# Mutating an antibody Fv against staphylococcal VraC

The target was the VraC protein from Staphylococcus: MPSYSNLGPEDVEQQWVHFDEGEVERYRMLIGDVDDGSRSVPVLYCARLWPEFDLFQAINGQELKLRETNVEQNLTLDVHRRYLAELRVLNVRQIRHFSKYQLQLVLYEEGQLAVTIQQTFVKEVRE

The starting binder was an antibody Fv, with heavy and light variable domains: VH: QVQLVQSGAEVKKPGASVKVSCKAFGYTFTLFYIHWVRQAPGQGLEWVGWIDPGDGETNYAQKFQGRVTMTRDTSISTAYMELSRLRSDDTAVYYCARNSRYSPAIAIWGQGTMVTVSS VL: DIQMTQSPSSVSASVGDRVTIACRASESIASTLNWYQQRPGKAPQLLIYAASTLQSGVPSRFSGSGSGTDFTLTINSLQPEDFATYYCQQMISTTSTFGGGTKLEIK

Backbone model:
Amino acid sequence: MPSYSNLGPEDVEQQWVHFDEGEVERYRMLIGDVDDGSRSVPVLYCARLWPEFDLFQAINGQELKLRETNVEQNLTLDVHRRYLAELRVLNVRQIRHFSKYQLQLVLYEEGQLAVTIQQTFVKEVRE
Amino acid sequence: QVQLVQSGAEVKKPGASVKVSCKAFGYTFTLFYIHWVRQAPGQGLEWVGWIDPGDGETNYAQKFQGRVTMTRDTSISTAYMELSRLRSDDTAVYYCARNSRYSPAIAIWGQGTMVTVSS
Amino acid sequence: DIQMTQSPSSVSASVGDRVTIACRASESIASTLNWYQQRPGKAPQLLIYAASTLQSGVPSRFSGSGSGTDFTLTINSLQPEDFATYYCQQMISTTSTFGGGTKLEIK
Repeated sequence: MPSYSNLGPEDVEQQWVHFDEGEVERYRMLIGDVDDGSRSVPVLYCARLWPEFDLFQAINGQELKLRETNVEQNLTLDVHRRYLAELRVLNVRQIRHFSKYQLQLVLYEEGQLAVTIQQTFVKEVRE
Repeated sequence: QVQLVQSGAEVKKPGASVKVSCKAFGYTFTLFYIHWVRQAPGQGLEWVGWIDPGDGETNYAQKFQGRVTMTRDTSISTAYMELSRLRSDDTAVYYCARNSRYSPAIAIWGQGTMVTVSS
Repeated sequence: DIQMTQSPSSVSASVGDRVTIACRASESIASTLNWYQQRPGKAPQLLIYAASTLQSGVPSRFSGSGSGTDFTLTINSLQPEDFATYYCQQMISTTSTFGGGTKLEIK
């Protein structure tokens, strides 16, 4: 069980990840995407990676609210290819009884930046 | 008490095969990669490959492709590396190792297994 | 495979000195560089991952920096236990490579 109870800048977690073709296909059907026969992964499917990170799980819960998402995609993601995923805490701020977290997930294909996802979360905490 | 315990030293002739075992203790075996890294006497570290014990997927360094086979037995939490067609320059200490909880970086190392290949 | 070049191959230093060891990748590995310490007759130990993140239990006199292709390990105020061989390693792809090592010897 992870113990990221005091998240701050410089906290980083890395994982090798890959995308299962069947799971991606089910996701496309769920969102109504037309199957074009490609092995590409929709960039928003990457949102399913957050729970795999212990760093994210340290703040996850009912009181965690997503405020902002920024996505930049430089390369097409391919099923069955492995990527180096890096989740990094960019900023943590305490404002009265709220904590604000800026997290960045980056996926690399063989050293090349493929996807960057930045999300800002706010969590109500008791004093 | 996370640890990896390897099988004992081996002496082999050129052309033979060797199979080194690596038993995992103190953690859920299927949740972490097992890497194999070797070190010839007086030389640096050389990555051989990894196995994902969860699904048995493997990945090998190009140099060893076709000669190395990595397997595991999840019922006894044990990984194996088999190297075939041994040559004298395969003489090395072979380490199994597990990745960190927070990174693919290698954090937990076995004690090493000396494999000597001589005619 | 991505080639990792370490320099110098050896360095002599005294207790209390500051030492910097370089590692260069043949192509970008972003921040996926790890540093290991190996004492004679022992298995390696992880010092730093993700270029600059200290492994738990590693003294703060160790630090790492760099991204892309050029990386450094710095040891401030050397202690007797720091005389060892240091290796860098990349893991950006599903394969991995180590640098050739840098032996740090007592002067």

Numbering runs sequentially along each chain, following no antibody scheme. All structures and binding outcomes here were predicted, not measured.

The target site combined strand residues, including Q14, W16, L84 and Y108, with loop residues R82, E110 and G111 and the helical D54. In the starting design, heavy Y33, H35, W50 and P104 and light M91 surrounded target W16. Salt bridges joined heavy E57 to target R82 and heavy R101 to target D54. This design served as the first lead, and each variant was built on and compared with the current lead.

## 1. Light A to S at position 30

This mutation was predicted to make the binder far less sticky toward the target. Light A30, in CDR-L1, had rested against target Y108, and the serine variant could not be placed reliably. A hydroxyl may have been costly to bury where a methyl group had met the aromatic ring.

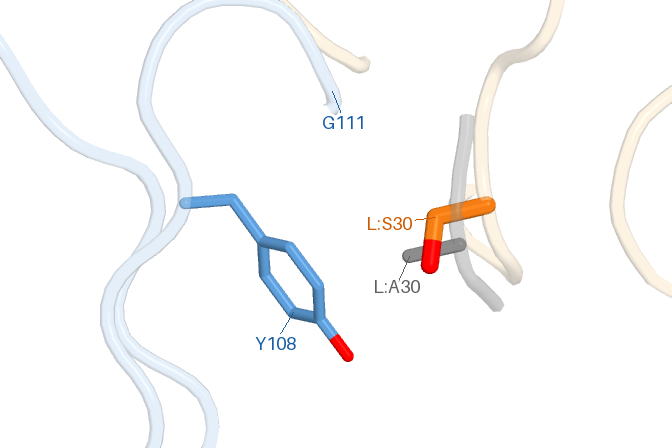
Light A to S at position 30 near target Y108 and G111, with the old side chain gray, the new one orange and target residues blue. In every panel, a dashed line is a polar contact in that particular model; the text follows the consensus of the predictions, so the two can differ.

## 2. Heavy L to I at position 31, light T to R at position 94

Engineered into the current lead, these mutations greatly loosened predicted binding. Heavy L31, in CDR-H1, had made no consistent contact, whereas light T94, in CDR-L3, had touched target R82. No dependable complex emerged. Repulsion between arginines was plausible, but the pair alone could not assign blame.

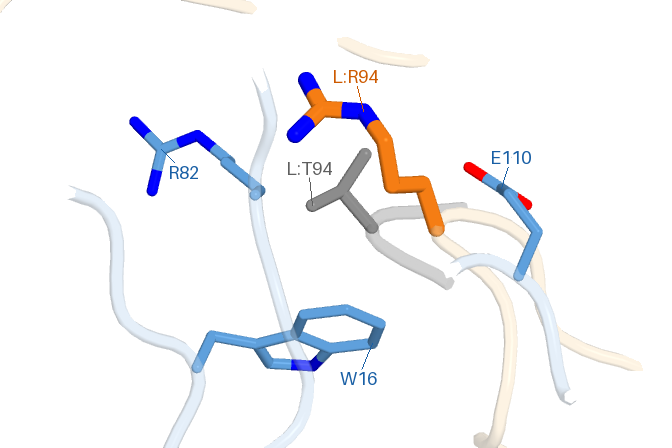
Light T to R at position 94, with target W16, R82 and E110.

## 3. Heavy S to G at position 103, light I to Y at position 92

In the prediction, this variant looked like a far worse binder than the current lead. Heavy S103, in CDR-H3, had hydrogen-bonded to target Q14, and light I92, in CDR-L3, had lain against target Y108 and G111. The new binding geometry was uncertain. Losing the serine hydroxyl, crowding in a ring, or both could have been responsible.

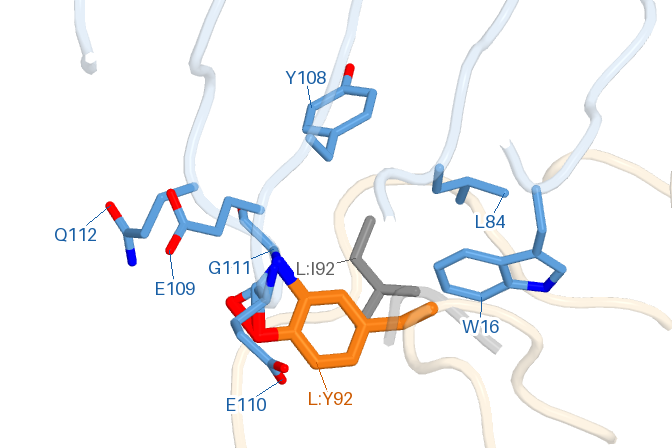
Light I to Y at position 92, with target residues including L84, Y108 and G111.

## 4. Heavy R to Y at position 101

The mutation rendered the modelled binder less sticky. Heavy R101, in CDR-H3, had formed a salt bridge with target D54, and the variant found no convincing placement. Neutral tyrosine probably could not replace the attraction between opposite charges.

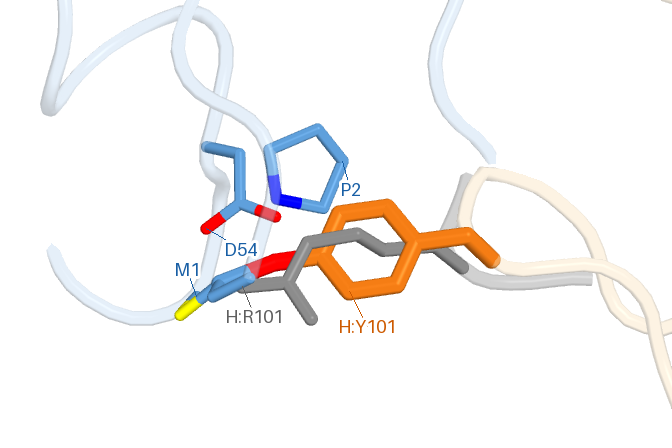
Heavy R to Y at position 101, with target M1, P2 and D54.

## 5. Light M to G at position 91, light I to Q at position 92

Together, these mutations sharply weakened computed binding. In CDR-L3, light M91 had contacted target W16, and light I92 had contacted target Y108 and G111. The variant's contacts were unresolved. Glycine removed a side chain and glutamine made its neighbour polar, so either could have undermined the packing.

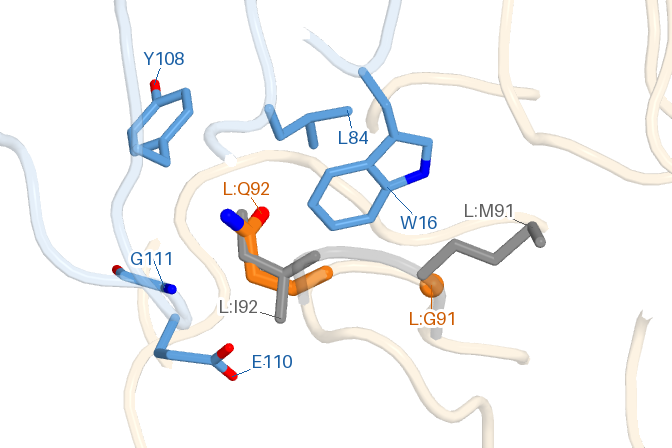
Light M to G at position 91 and I to Q at position 92, with target residues including W16, Y108 and G111.

## 6. Light A to G at position 30

This variant was predicted to bind far worse than the current lead. It lacked the methyl group that had met target Y108, and its orientation was uncertain. Taken with the serine result, this suggested that smallness was not enough and that alanine's nonpolar contact or firmer backbone mattered.

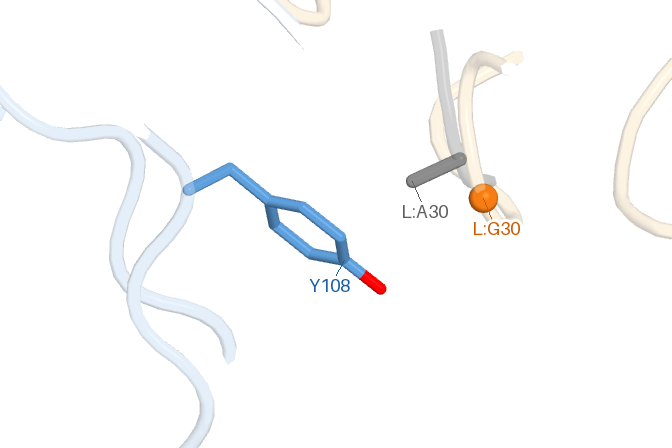
Light A to G at position 30, with target Y108.

## 7. Light A to H at position 50

By prediction, this mutation left the binder much less sticky. Light A50, in CDR-L2, had only grazed target V12 and Q14, and the histidine variant gave no trustworthy complex. A faint contact need not mean spare room: the imidazole ring may have crowded the target or neighbouring binder loops.

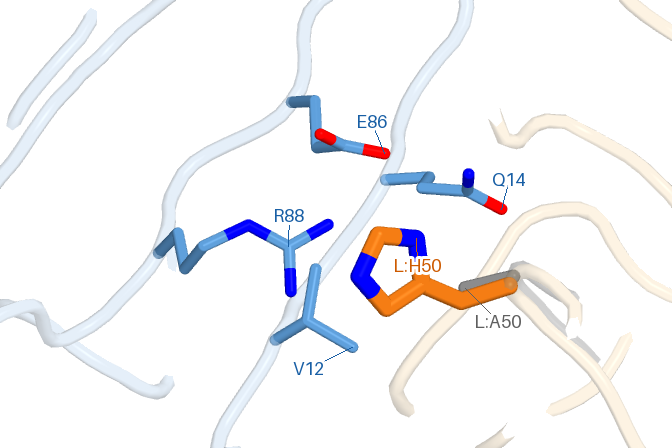
Light A to H at position 50, laid onto the earlier design's pose, with target V12, Q14, E86 and R88.

## 8. Light M to K at position 91

Introduced into the current lead, lysine greatly loosened modelled binding. Light M91 had leaned on target W16, and no reliable arrangement replaced that contact. Lysine resembles methionine in length and flexibility, so the cost of burying its charge was a likely explanation.

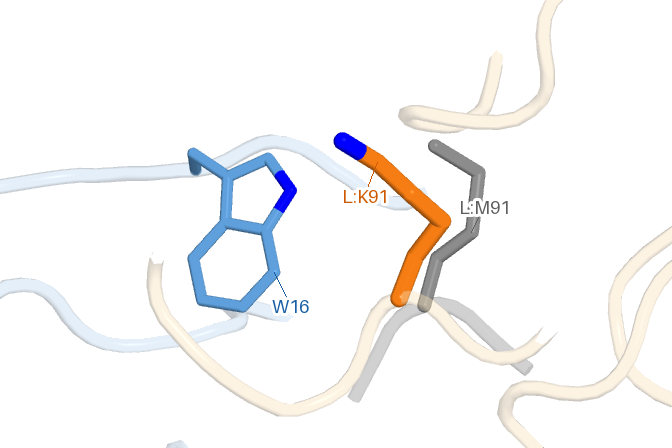
Light M to K at position 91, with target W16.

## 9. Light T to R at position 94

The single arginine variant looked like a far worse binder in the computation. Light T94 had sat against target R82, and the variant could not be positioned with confidence. Arginine's bulk or like-charge repulsion may have interfered. This mutation was enough to account for variant 2, although the effect of heavy I31 remained unknown.

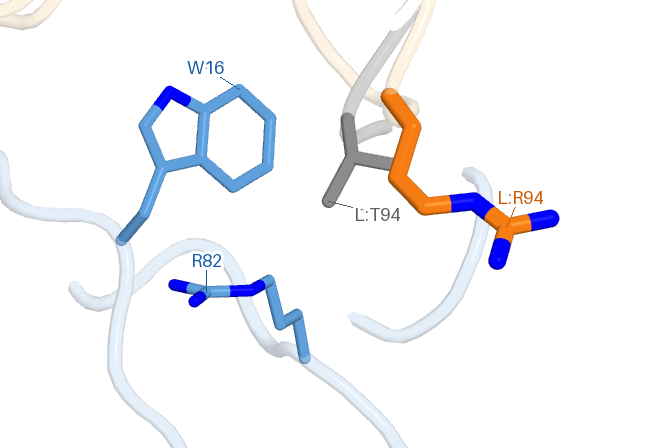
Light T to R at position 94, with target W16 and R82.

## 10. Light M to W at position 91

Tryptophan made the binder far less sticky in the model. Methionine's contact with target W16 gave way to an ill-defined complex. Aromatic rings can stack favorably, but a rigid indole was probably too large for this space.

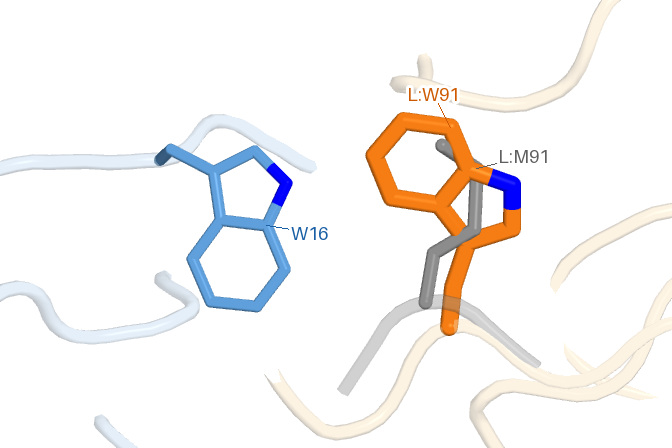
Light M to W at position 91, with target W16.

## 11. Heavy Y to T at position 33

Built into the current lead, this mutation severely weakened predicted binding. Heavy Y33, in CDR-H1, had both pressed against target W16 and hydrogen-bonded to target R82. The variant had no clear binding mode. Threonine retained a hydroxyl but probably lacked the reach for either job.

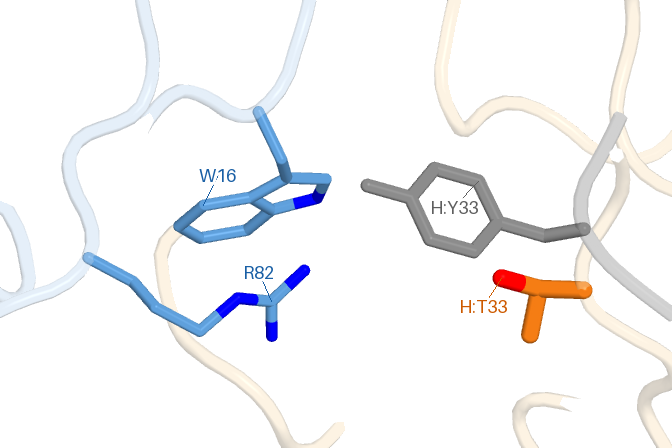
Heavy Y to T at position 33, with target W16 and R82.

## 12. Heavy Y to V at position 33

The valine variant was expected to bind far worse than the current lead. Its placement was also doubtful. Valine offered neither a ring for target W16 nor a hydroxyl for target R82, suggesting that hydrophobicity alone could not replace tyrosine.

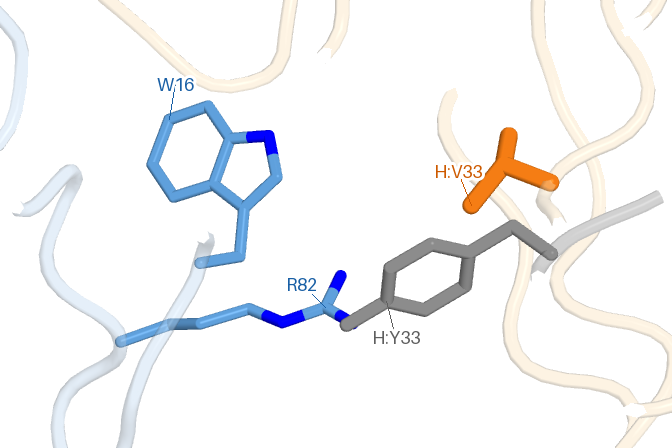
Heavy Y to V at position 33, with target W16 and R82.

## 13. Light S to G at position 28, light A to Q at position 30

These mutations were computed to leave the binder much less sticky. In CDR-L1, light S28 had just brushed target G111, while light A30 had met target Y108. The new contacts could not be established. A poor fit for the longer, polar glutamine would agree with the other position 30 variants, but glycine could also have contributed.

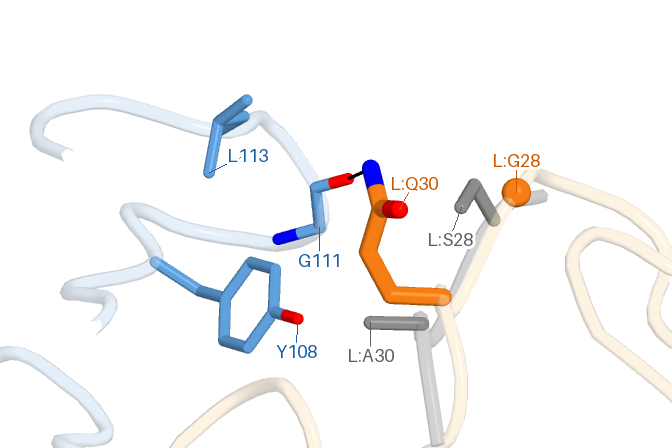
Light S to G at position 28 and A to Q at position 30, with target Y108, G111 and L113.

## 14. Light M to T at position 91

Engineered into the current lead, this mutation greatly tightened predicted binding, and it was carried forward. Light T91 kept the packing against target W16 and added a hydrogen bond to it through the binder's backbone. Nearby, light I92 gained contact with target E110, and light S93 hydrogen-bonded to that glutamate. Heavy S103 and target Q14 also formed a hydrogen bond between their backbones.

Set against glycine, lysine and tryptophan, threonine suggested a preference for a compact, uncharged side chain. It may have let CDR-L3 settle closer while still supporting the loop's shape.

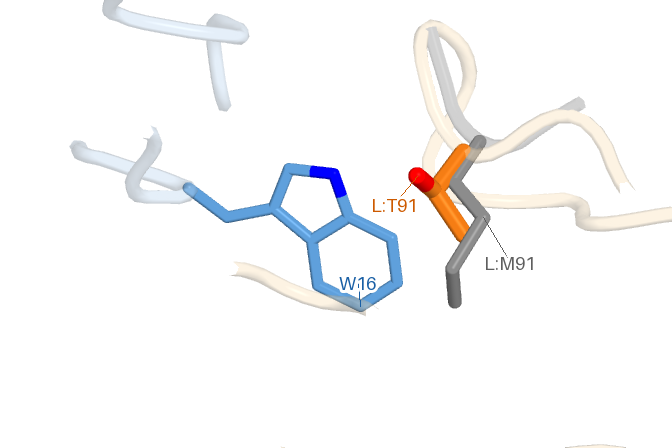
Light M to T at position 91, with target W16.

## 15. Light T to I at position 32

In the prediction, this variant looked neither better nor worse than the current lead, and it was not kept. Light T32, in CDR-L1, had touched target L84; isoleucine reached target Q14 as well. Light T94 gained packing and hydrogen bonds with target E110, but target W16 lost its contacts with heavy H35 and W50 and its hydrogen bond with light T91. These gains and losses may have cancelled.

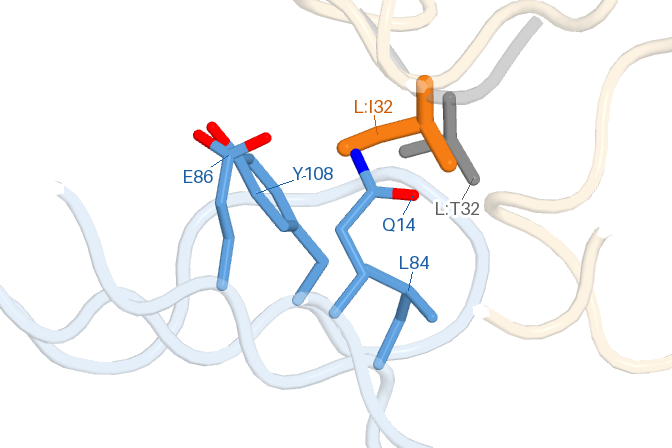
Light T to I at position 32, with target Q14, L84, E86 and Y108.

## 16. Light T to V at position 32, light S to T at position 93

This pair was predicted to render the binder stickier, and both mutations joined the current lead. Light V32 preserved the contact with target L84, while light T93 lay against target E110 where serine had hydrogen-bonded. The backbone of light T94 gained a hydrogen bond to target E110, and light S56 contacted target M1 and hydrogen-bonded to its backbone. Target W16 lost the same contacts as in variant 15.

Replacing a hydroxyl with a methyl may have suited the target leucine, and branching at light position 93 may have steadied CDR-L3. Neither mutation was tested alone, so the credit belonged to the pair.

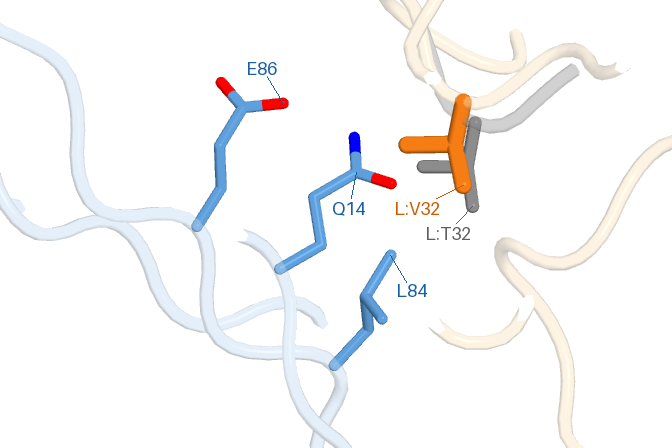
Light T to V at position 32, with target Q14, L84 and E86.

## 17. Heavy G to D at position 54, light I to V at position 29

Added to the current lead, these mutations left modelled binding about the same and were not retained. Neither heavy position 54, in CDR-H2, nor light position 29, in CDR-L1, consistently touched the target before or after, which probably explained the tolerance. Light V32 gained a contact with target Q14 without evident benefit.

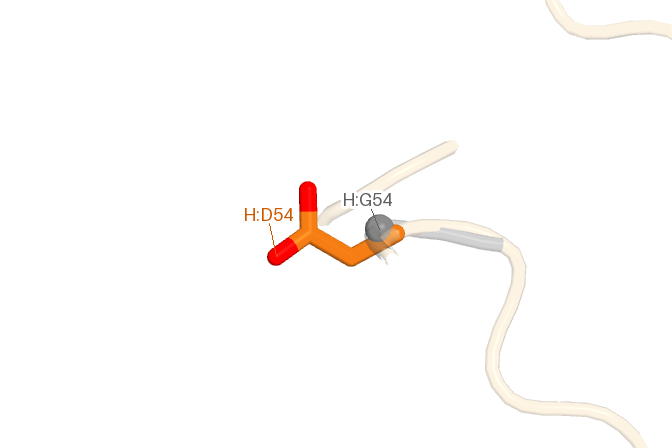
Heavy G to D at position 54, with no target residue close enough to be drawn.

## The resulting design and the target's preferences

Variant 16 was the best overall, with far better predicted binding than the start. It carried three light-chain mutations: T to V at position 32, M to T at position 91 and S to T at position 93.

Its sequence was: VH: QVQLVQSGAEVKKPGASVKVSCKAFGYTFTLFYIHWVRQAPGQGLEWVGWIDPGDGETNYAQKFQGRVTMTRDTSISTAYMELSRLRSDDTAVYYCARNSRYSPAIAIWGQGTMVTVSS VL: DIQMTQSPSSVSASVGDRVTIACRASESIASVLNWYQQRPGKAPQLLIYAASTLQSGVPSRFSGSGSGTDFTLTINSLQPEDFATYYCQQTITTTSTFGGGTKLEIK

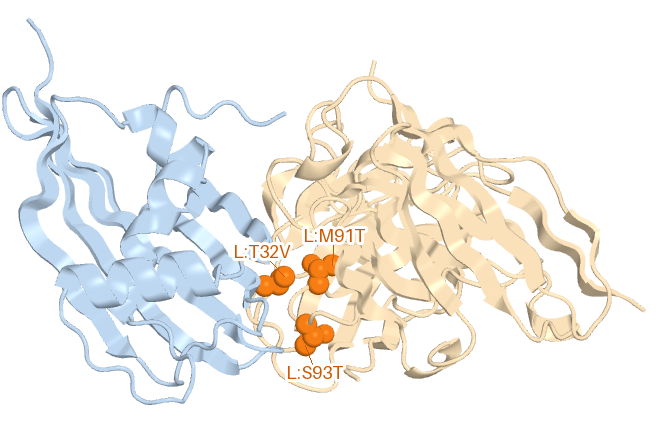
The whole final complex, with the target pale blue, the binder pale orange and side chains that differ from the start as orange spheres.

On the heavy chain, the predictions favored tyrosine at position 33, bridging target W16 and R82, and a positive side chain at position 101, facing target D54. In the final model, heavy D52, D55 and E57 formed salt bridges with target R82, and heavy W50 lay against it. Heavy Y102 and S103 paired their backbones with target Q14, while heavy P104 contacted target Q14, W16 and L84. None of these supporting residues was tested alone.

On the light chain, the predictions favored compact, uncharged residues: A30 against target Y108, V32 against target L84, I92 across both, and T93 and T94 beside target E110. The evidence for light positions 32, 92 and 93 came mostly from paired mutations. Light T91 gave the largest predicted gain, although it was no longer a prominent contact in the final model, hinting at a role in shaping the loop.

The predictions favored avoiding short replacements for heavy Y33, loss of charge at heavy position 101, glycine or polar residues at light position 30, bulk at light position 50, and arginine at light position 94. At light position 91, they favored a small side chain over none, a charged one or a large ring.